Client: The target is a FeoA domain protein from an unclassified Methanothrix, and the binder is a nanobody. The site mixes greasy side chains with acidic and basic ones. How does a binder cover the first kind while accommodating the charges?

Target sequence: MNSSGSVRGAGTPLALLPQGSEGIVKHVAADAVASGRLADIGLVPAARVRILISRPPGDLLVMVKQTRIALDREIAMKIIVKEDDAR

Starting nanobody: QVQLVESGGGLVQAGGSLRLSCAASERTFSNYAMGWFRQAPGKEREFVAAILPSGGFTDYADSVKGRFTISRDNNKNTISLQMNSLKPEDTAVYYCAALLFISGGSTQTNGDHWGQGTQVTVSS

Here is the predicted structure of the unmutated complex.
């Protein structure tokens, strides 16, 4: 990816957000089965996601609507978010 | 199906320590993110601690940071919670649970599975 993606707010894969940061989901680029499961737990466009644990190469732990959800890094690479520096 | 059995609860004086254990029946236990939750009478169940499958990556509620330590032994299919410097407000039924896990590979969608719980009572 060239730098224009991050400058223009094209989004960042969730897996690449630093631990402790938040993002707002822009879209989910996973297949239909995985996207459906993510939607069932609230990981849909406009959802707010907080990164609780993200230590490559390991799985992620995230917070969505008061629920802690573990994601493998492959899936987290397909969840595209707008970074949110809310403190 | 994952079956979870908590143990190790009891009565302890404030300032004391207690170690909870959670045994899982599922051989694929090592693939699960696991957590401890607690519920005091008349209160909502609250998060205590979580541990990812690799074992080195943990998260804690602010109220227990520095006092509680979650660990896992994938060879024994167990999760443990070491509770030090216990306070009366730690009194609750403690539950072990598998967290929801979404994977890009085969379907690894696990619902929350709770055990029966183990009572921890901290006297002042």

Consultant: Every structure and outcome here is a computer prediction, untested by experiment. Numbering runs sequentially along each chain, with no antibody scheme. At the start, the binder's CDR3 makes backbone hydrogen bonds with target A70 and D72, while its CDR2 lies over target I53 and L61. Both chains have a D59, and the binder's forms a salt bridge with target R68.

Client: What does the first trial, S54R in CDR2, do?

Consultant: It is predicted to boost binding. The serine has no lasting contact with the target, whereas the longer, positively charged arginine forms a salt bridge with target D59, the likely source of the gain. R54 joins the best design so far.

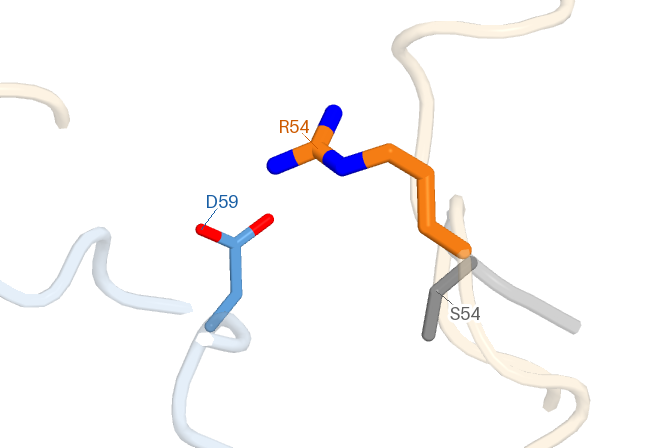
S54R near target D59, with the old side chain in gray, the new one in orange and target residues in blue. Here and below, any dashes link polar atoms that lie close in one sampled model; the text goes by what most predictions agree on, which may be fewer bonds.

Client: And F57H, in the same loop?

Consultant: Predicted binding is about the same. Histidine rests against target I53 and R55 just as phenylalanine does, so a smaller, more polar ring seems adequate. The best design so far keeps F57.

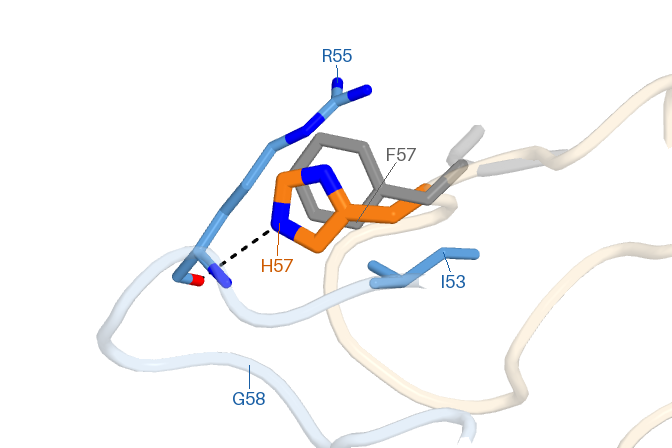
F57H beside target I53, R55 and G58.

Client: What about D59W in the binder's CDR2?

Consultant: That swap is predicted to diminish binding. Aspartate touches target L61 and pairs with target R68, while tryptophan gives up both and leans on target I53. The greasy contact apparently cannot replace the charge pair, and the aspartate stays.

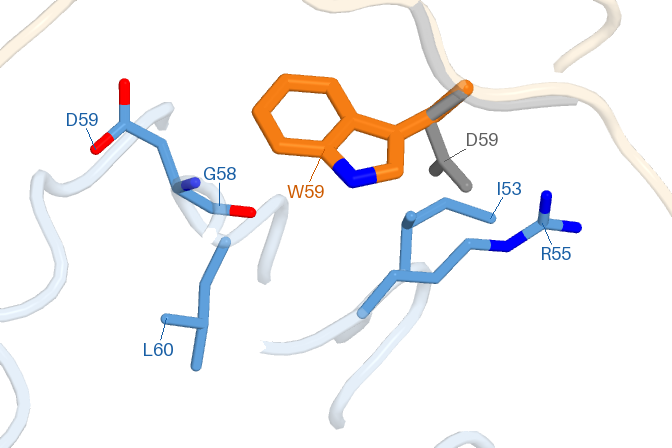
D59W with target I53, R55 and D59, the old binder laid onto the new pose.

Client: How does L99F fare in CDR3?

Consultant: Binding is expected to diminish. Leucine only grazes target L61, and phenylalanine presses against target L61 and R68. But binder L52 and D59 both lose their contact with L61, suggesting that the ring crowds out its neighbours. L99 is retained.

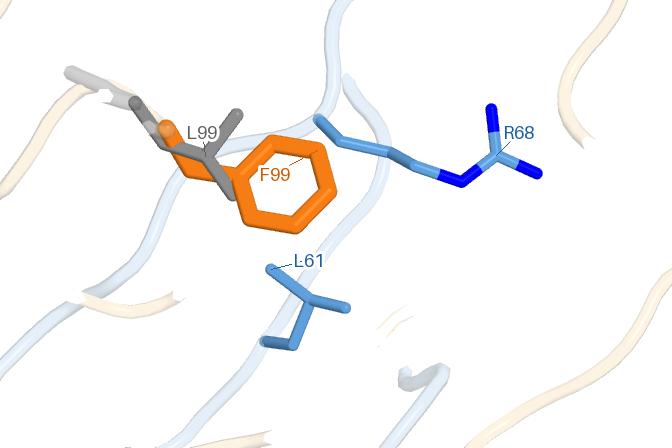
L99F next to target L61 and R68.

Client: Further along CDR3, what happens with G104I?

Consultant: The prediction is diminished binding. The backbone hydrogen bond to target D72 survives, and isoleucine adds contact with target E74, I75 and K78. Elsewhere, binder S103 settles against target D72, but binder Q108 loses its hold on target R37. A side chain here may shift the loop unfavorably, so glycine stays.

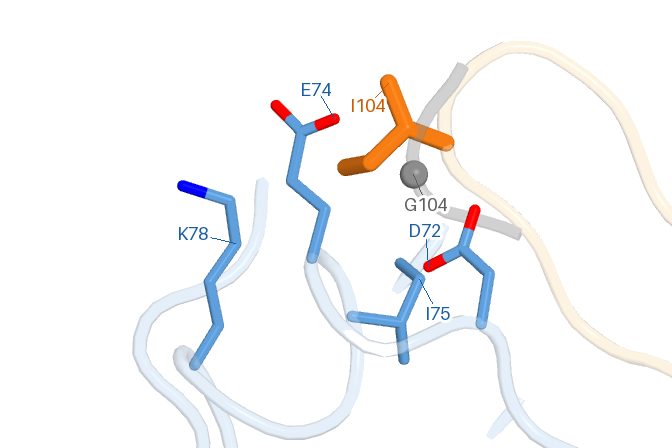
G104I among target D72, E74, I75 and K78.

Client: Suppose the binder takes D59I.

Consultant: Predicted binding diminishes sharply. The variant has no reliable bound arrangement, so its contacts cannot be described. Isoleucine, like tryptophan, cannot form the salt bridge with target R68, which plausibly contributes. The swap is dropped.

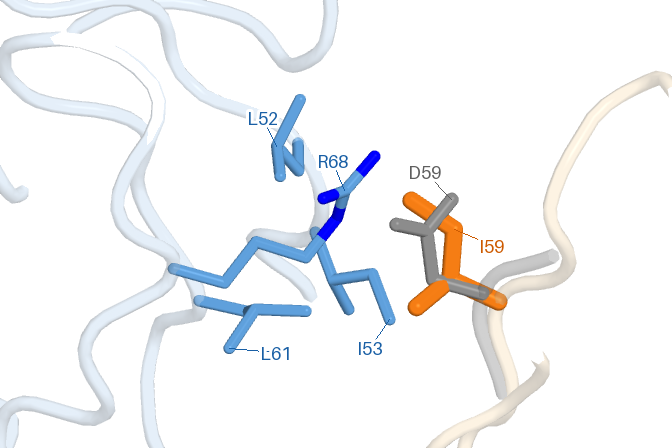
D59I with target L52, I53, L61 and R68.

Client: What comes of I102A in CDR3?

Consultant: It leaves predicted binding essentially unchanged. Isoleucine nestles among target R37, L38, I41 and L71. Alanine loses those contacts but keeps the backbone hydrogen bonds with target A70 and D72. Binder F101 also loses some contact, while binder S103 and T107 gain some. The backbone pairing may matter more here than filling the hydrophobic patch. The best design so far still has I102.

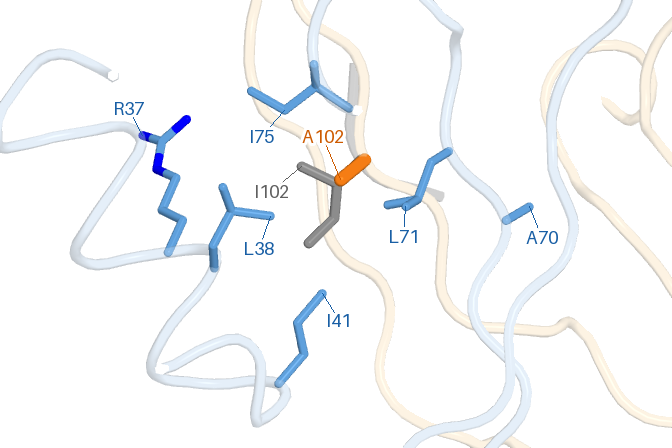
I102A facing target R37, L38, I41 and L71.

Client: And A33I, over in CDR1?

Consultant: This is predicted to diminish binding greatly. Alanine just brushes target A70, and with isoleucine no dependable pose emerges. There may be too little room for a branched side chain, though no contacts are available to show that. A33 remains.

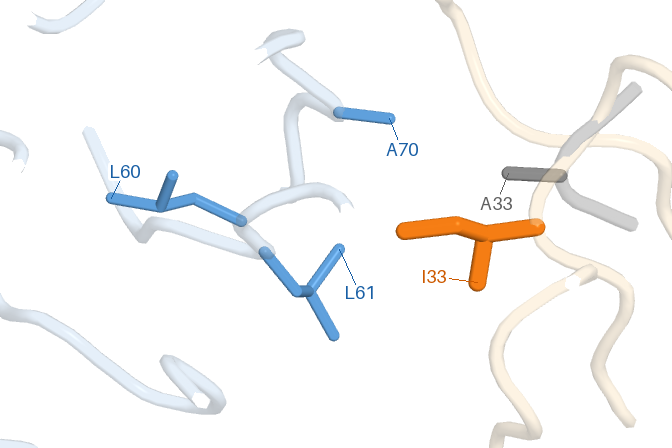
A33I near target L60, L61 and A70.

Client: What does G104D do in CDR3?

Consultant: It is expected to diminish binding. Aspartate keeps glycine's backbone bond to target D72, touches target E74 and I75, and forms a salt bridge with target K78. However, it sits near the like charges of target D31 and E74, and hydrogen bonds from binder S103 to target D72 and binder Q108 to target R37 disappear. Repulsion may contribute, but since uncharged isoleucine also sets the design back, the loop probably prefers glycine's small size or flexibility. G104 is kept.

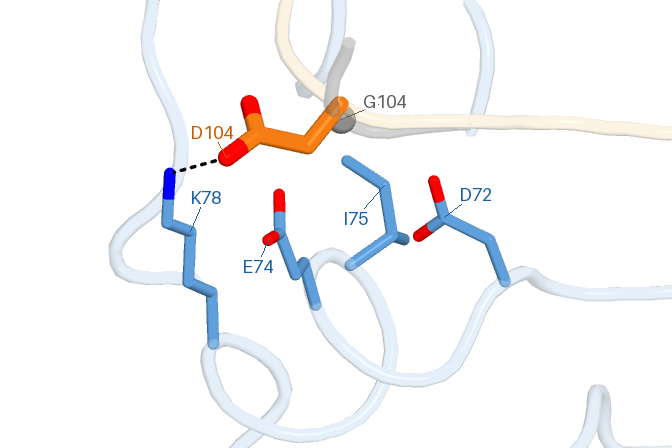
G104D alongside target D72, E74, I75 and K78.

Client: How about L52V in CDR2 together with I102P in CDR3?

Consultant: Together they are predicted to diminish binding severely. Beforehand, binder L52 touches target I53, D59 and L61, and binder I102 pairs with target A70 and D72. Afterwards, the nanobody cannot be placed with confidence. Proline lacks a backbone NH and could break that pairing, while valine shortens the reach at 52, but neither can be blamed alone. Neither is carried forward.

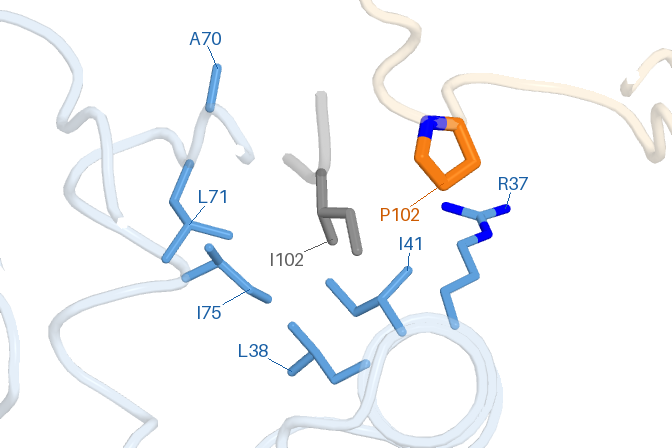
I102P with target L38, I41, A70 and L71, the variant laid onto the earlier design's pose.

Client: What about L100P in CDR3?

Consultant: That is predicted to boost binding greatly. Like leucine, proline lies against target I69 and keeps the backbone hydrogen bond with target A70, presumably through its carbonyl. Binder S103 gains contact with target D72, but that also happens in variants that fare worse, so the contacts hardly explain the gain. Proline's ring may hold the loop in a shape suited to the target strand. P100 joins R54 in the best design so far.

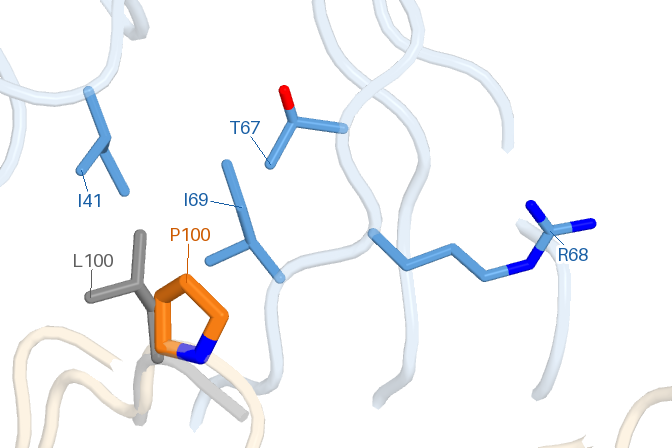
L100P beside target T67, R68 and I69.

Client: And T109E, later in that loop?

Consultant: Modelled binding diminishes. Neither threonine nor glutamate makes persistent contact with the target, and the only difference is that binder L52 now touches target D59. The contacts do not explain the loss, and T109 stays.

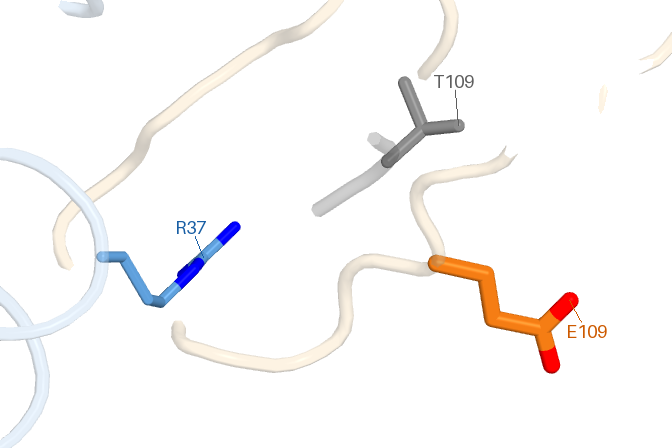
T109E with target R37.

Client: What is the result of I102D in CDR3?

Consultant: A large drop in binding is predicted. Aspartate keeps the backbone bonds, still touches target L38 and forms a salt bridge with target R37, but loses isoleucine's contacts with target I41, L71 and I75. Binder P100 also slips from target I69 to T67. Since alanine is tolerated in an earlier design, lost bulk alone is an unlikely cause. More probably, a charge pays heavily for shedding water beside this greasy patch. I102 is retained.

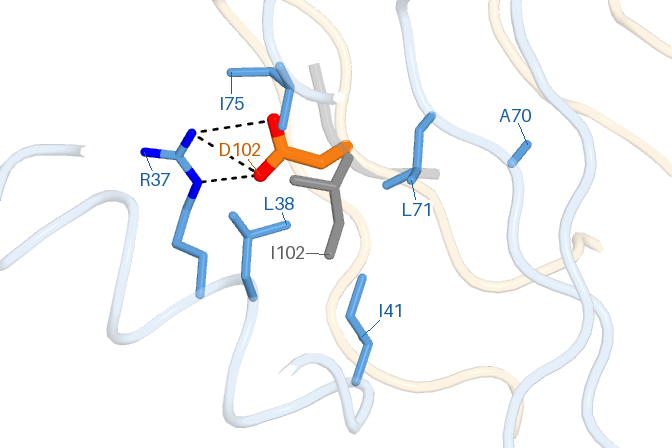
I102D among target R37, L38, I41, L71 and I75.

Client: How do F101Y and Q108Y fare together in CDR3?

Consultant: The pair is predicted to boost binding. Y101 keeps phenylalanine's contacts with target D59, A70 and L71, loses the one with target D72, and adds a hydrogen bond to target D59, as its hydroxyl allows. Y108 lies against target R37 as glutamine does, while binder I102 loses touch with that arginine. An aromatic ring suits arginine's flat, charged end, so either swap could help, and the credit cannot be divided. Both enter the best design so far.

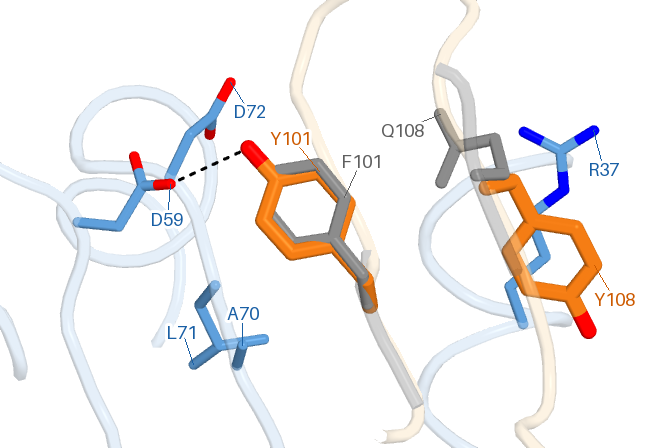
F101Y and Q108Y with target R37, D59, A70, L71 and D72.

Client: What does P53A do in CDR2?

Consultant: A boost in binding is predicted. Proline only skims target D59, and alanine has no sustained target contact, though binder I102 regains its contact with target R37. These changes explain little, but removing proline may let CDR2 settle more comfortably. A53 is carried forward.

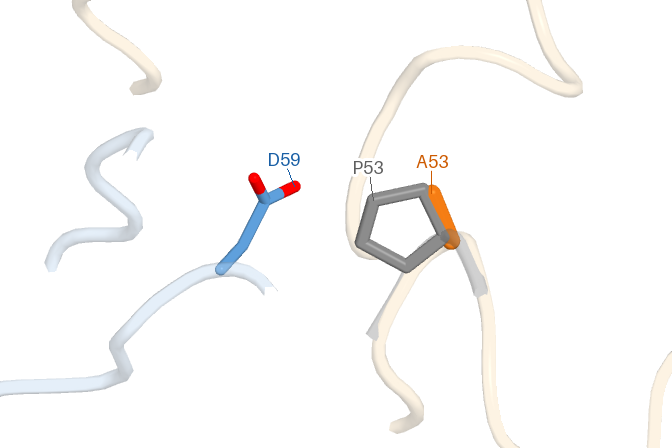
P53A near target D59.

Client: And the binder's D59S in CDR2 combined with P100Q in CDR3?

Consultant: Binding is expected to diminish steeply. Serine touches target I53 in place of aspartate's contact with target L61 and salt bridge with target R68. Glutamine keeps proline's contacts with target I69 and A70 but lacks its rigidity, and binder I102 comes away from target L71. Earlier trials suggest either swap could hurt, but their shares are unknown. Both are discarded.

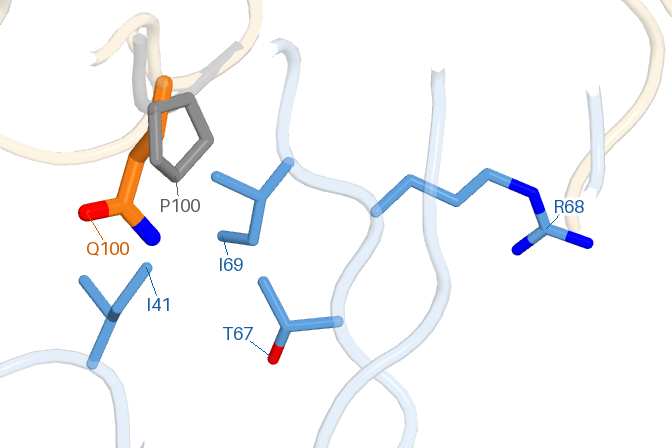
P100Q next to target T67, R68 and I69.

Client: What about D59E in the binder's CDR2?

Consultant: Predicted binding holds about level. Glutamate preserves both the contact with target L61 and the salt bridge with target R68. With tryptophan, isoleucine and the serine-containing pair all faring worse, negative charge seems to matter more here than exact length. The aspartate stays.

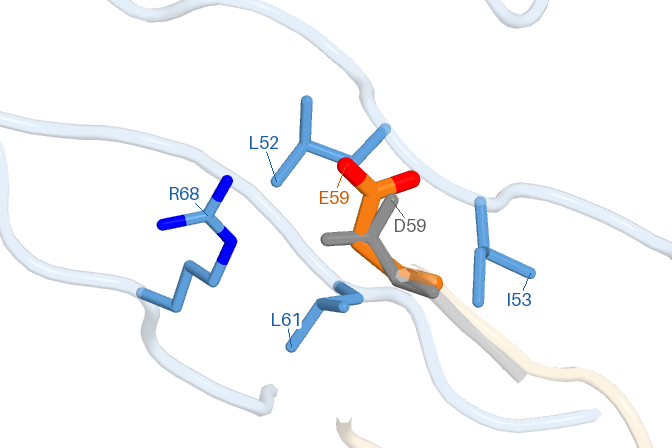
D59E with target L52, I53, L61 and R68.

Client: Which design is best overall?

Consultant: The one carrying P53A, S54R, L100P, F101Y and Q108Y. Together they are predicted to boost binding greatly over the start, and the interface is modelled with confidence.

Final nanobody: QVQLVESGGGLVQAGGSLRLSCAASERTFSNYAMGWFRQAPGKEREFVAAILARGGFTDYADSVKGRFTISRDNNKNTISLQMNSLKPEDTAVYYCAALPYISGGSTYTNGDHWGQGTQVTVSS

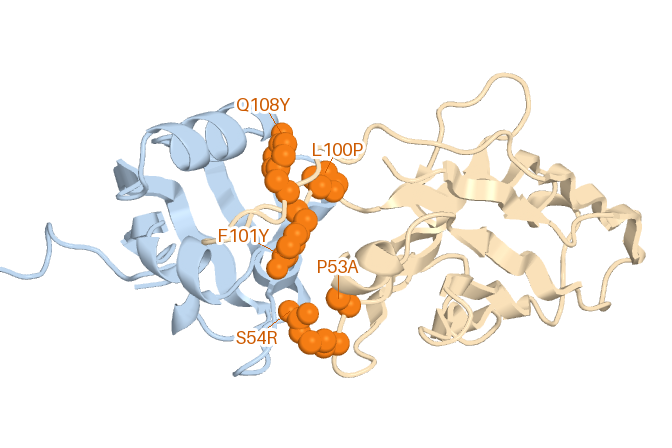
The final complex, with the target in pale blue, the binder in pale orange and side chains that differ from the start as orange spheres.

Client: So what does this target want from a binder?

Consultant: The predictions favor a CDR3 whose backbone pairs with target A70 and D72, with proline at binder position 100, a nonpolar isoleucine or alanine at 102, and glycine at 104. They favor tyrosines at 101 and 108, assessed only together, facing target D59 and R37 respectively.

In CDR2, they favor complementary charges: arginine at 54 for target D59, and aspartate or glutamate at 59 for target R68. Alanine is preferred to proline at 53, and either phenylalanine or histidine serves at 57 against target I53 and R55.

They disfavor removing the binder's acid at 59, placing an acid at 102, 104 or 109, adding bulk at 33, 99 or 104, and combining valine at 52 with proline at 102. An extra contact or salt bridge is not expected to be enough when it disturbs neighbouring residues or brings a charge against the greasy patch.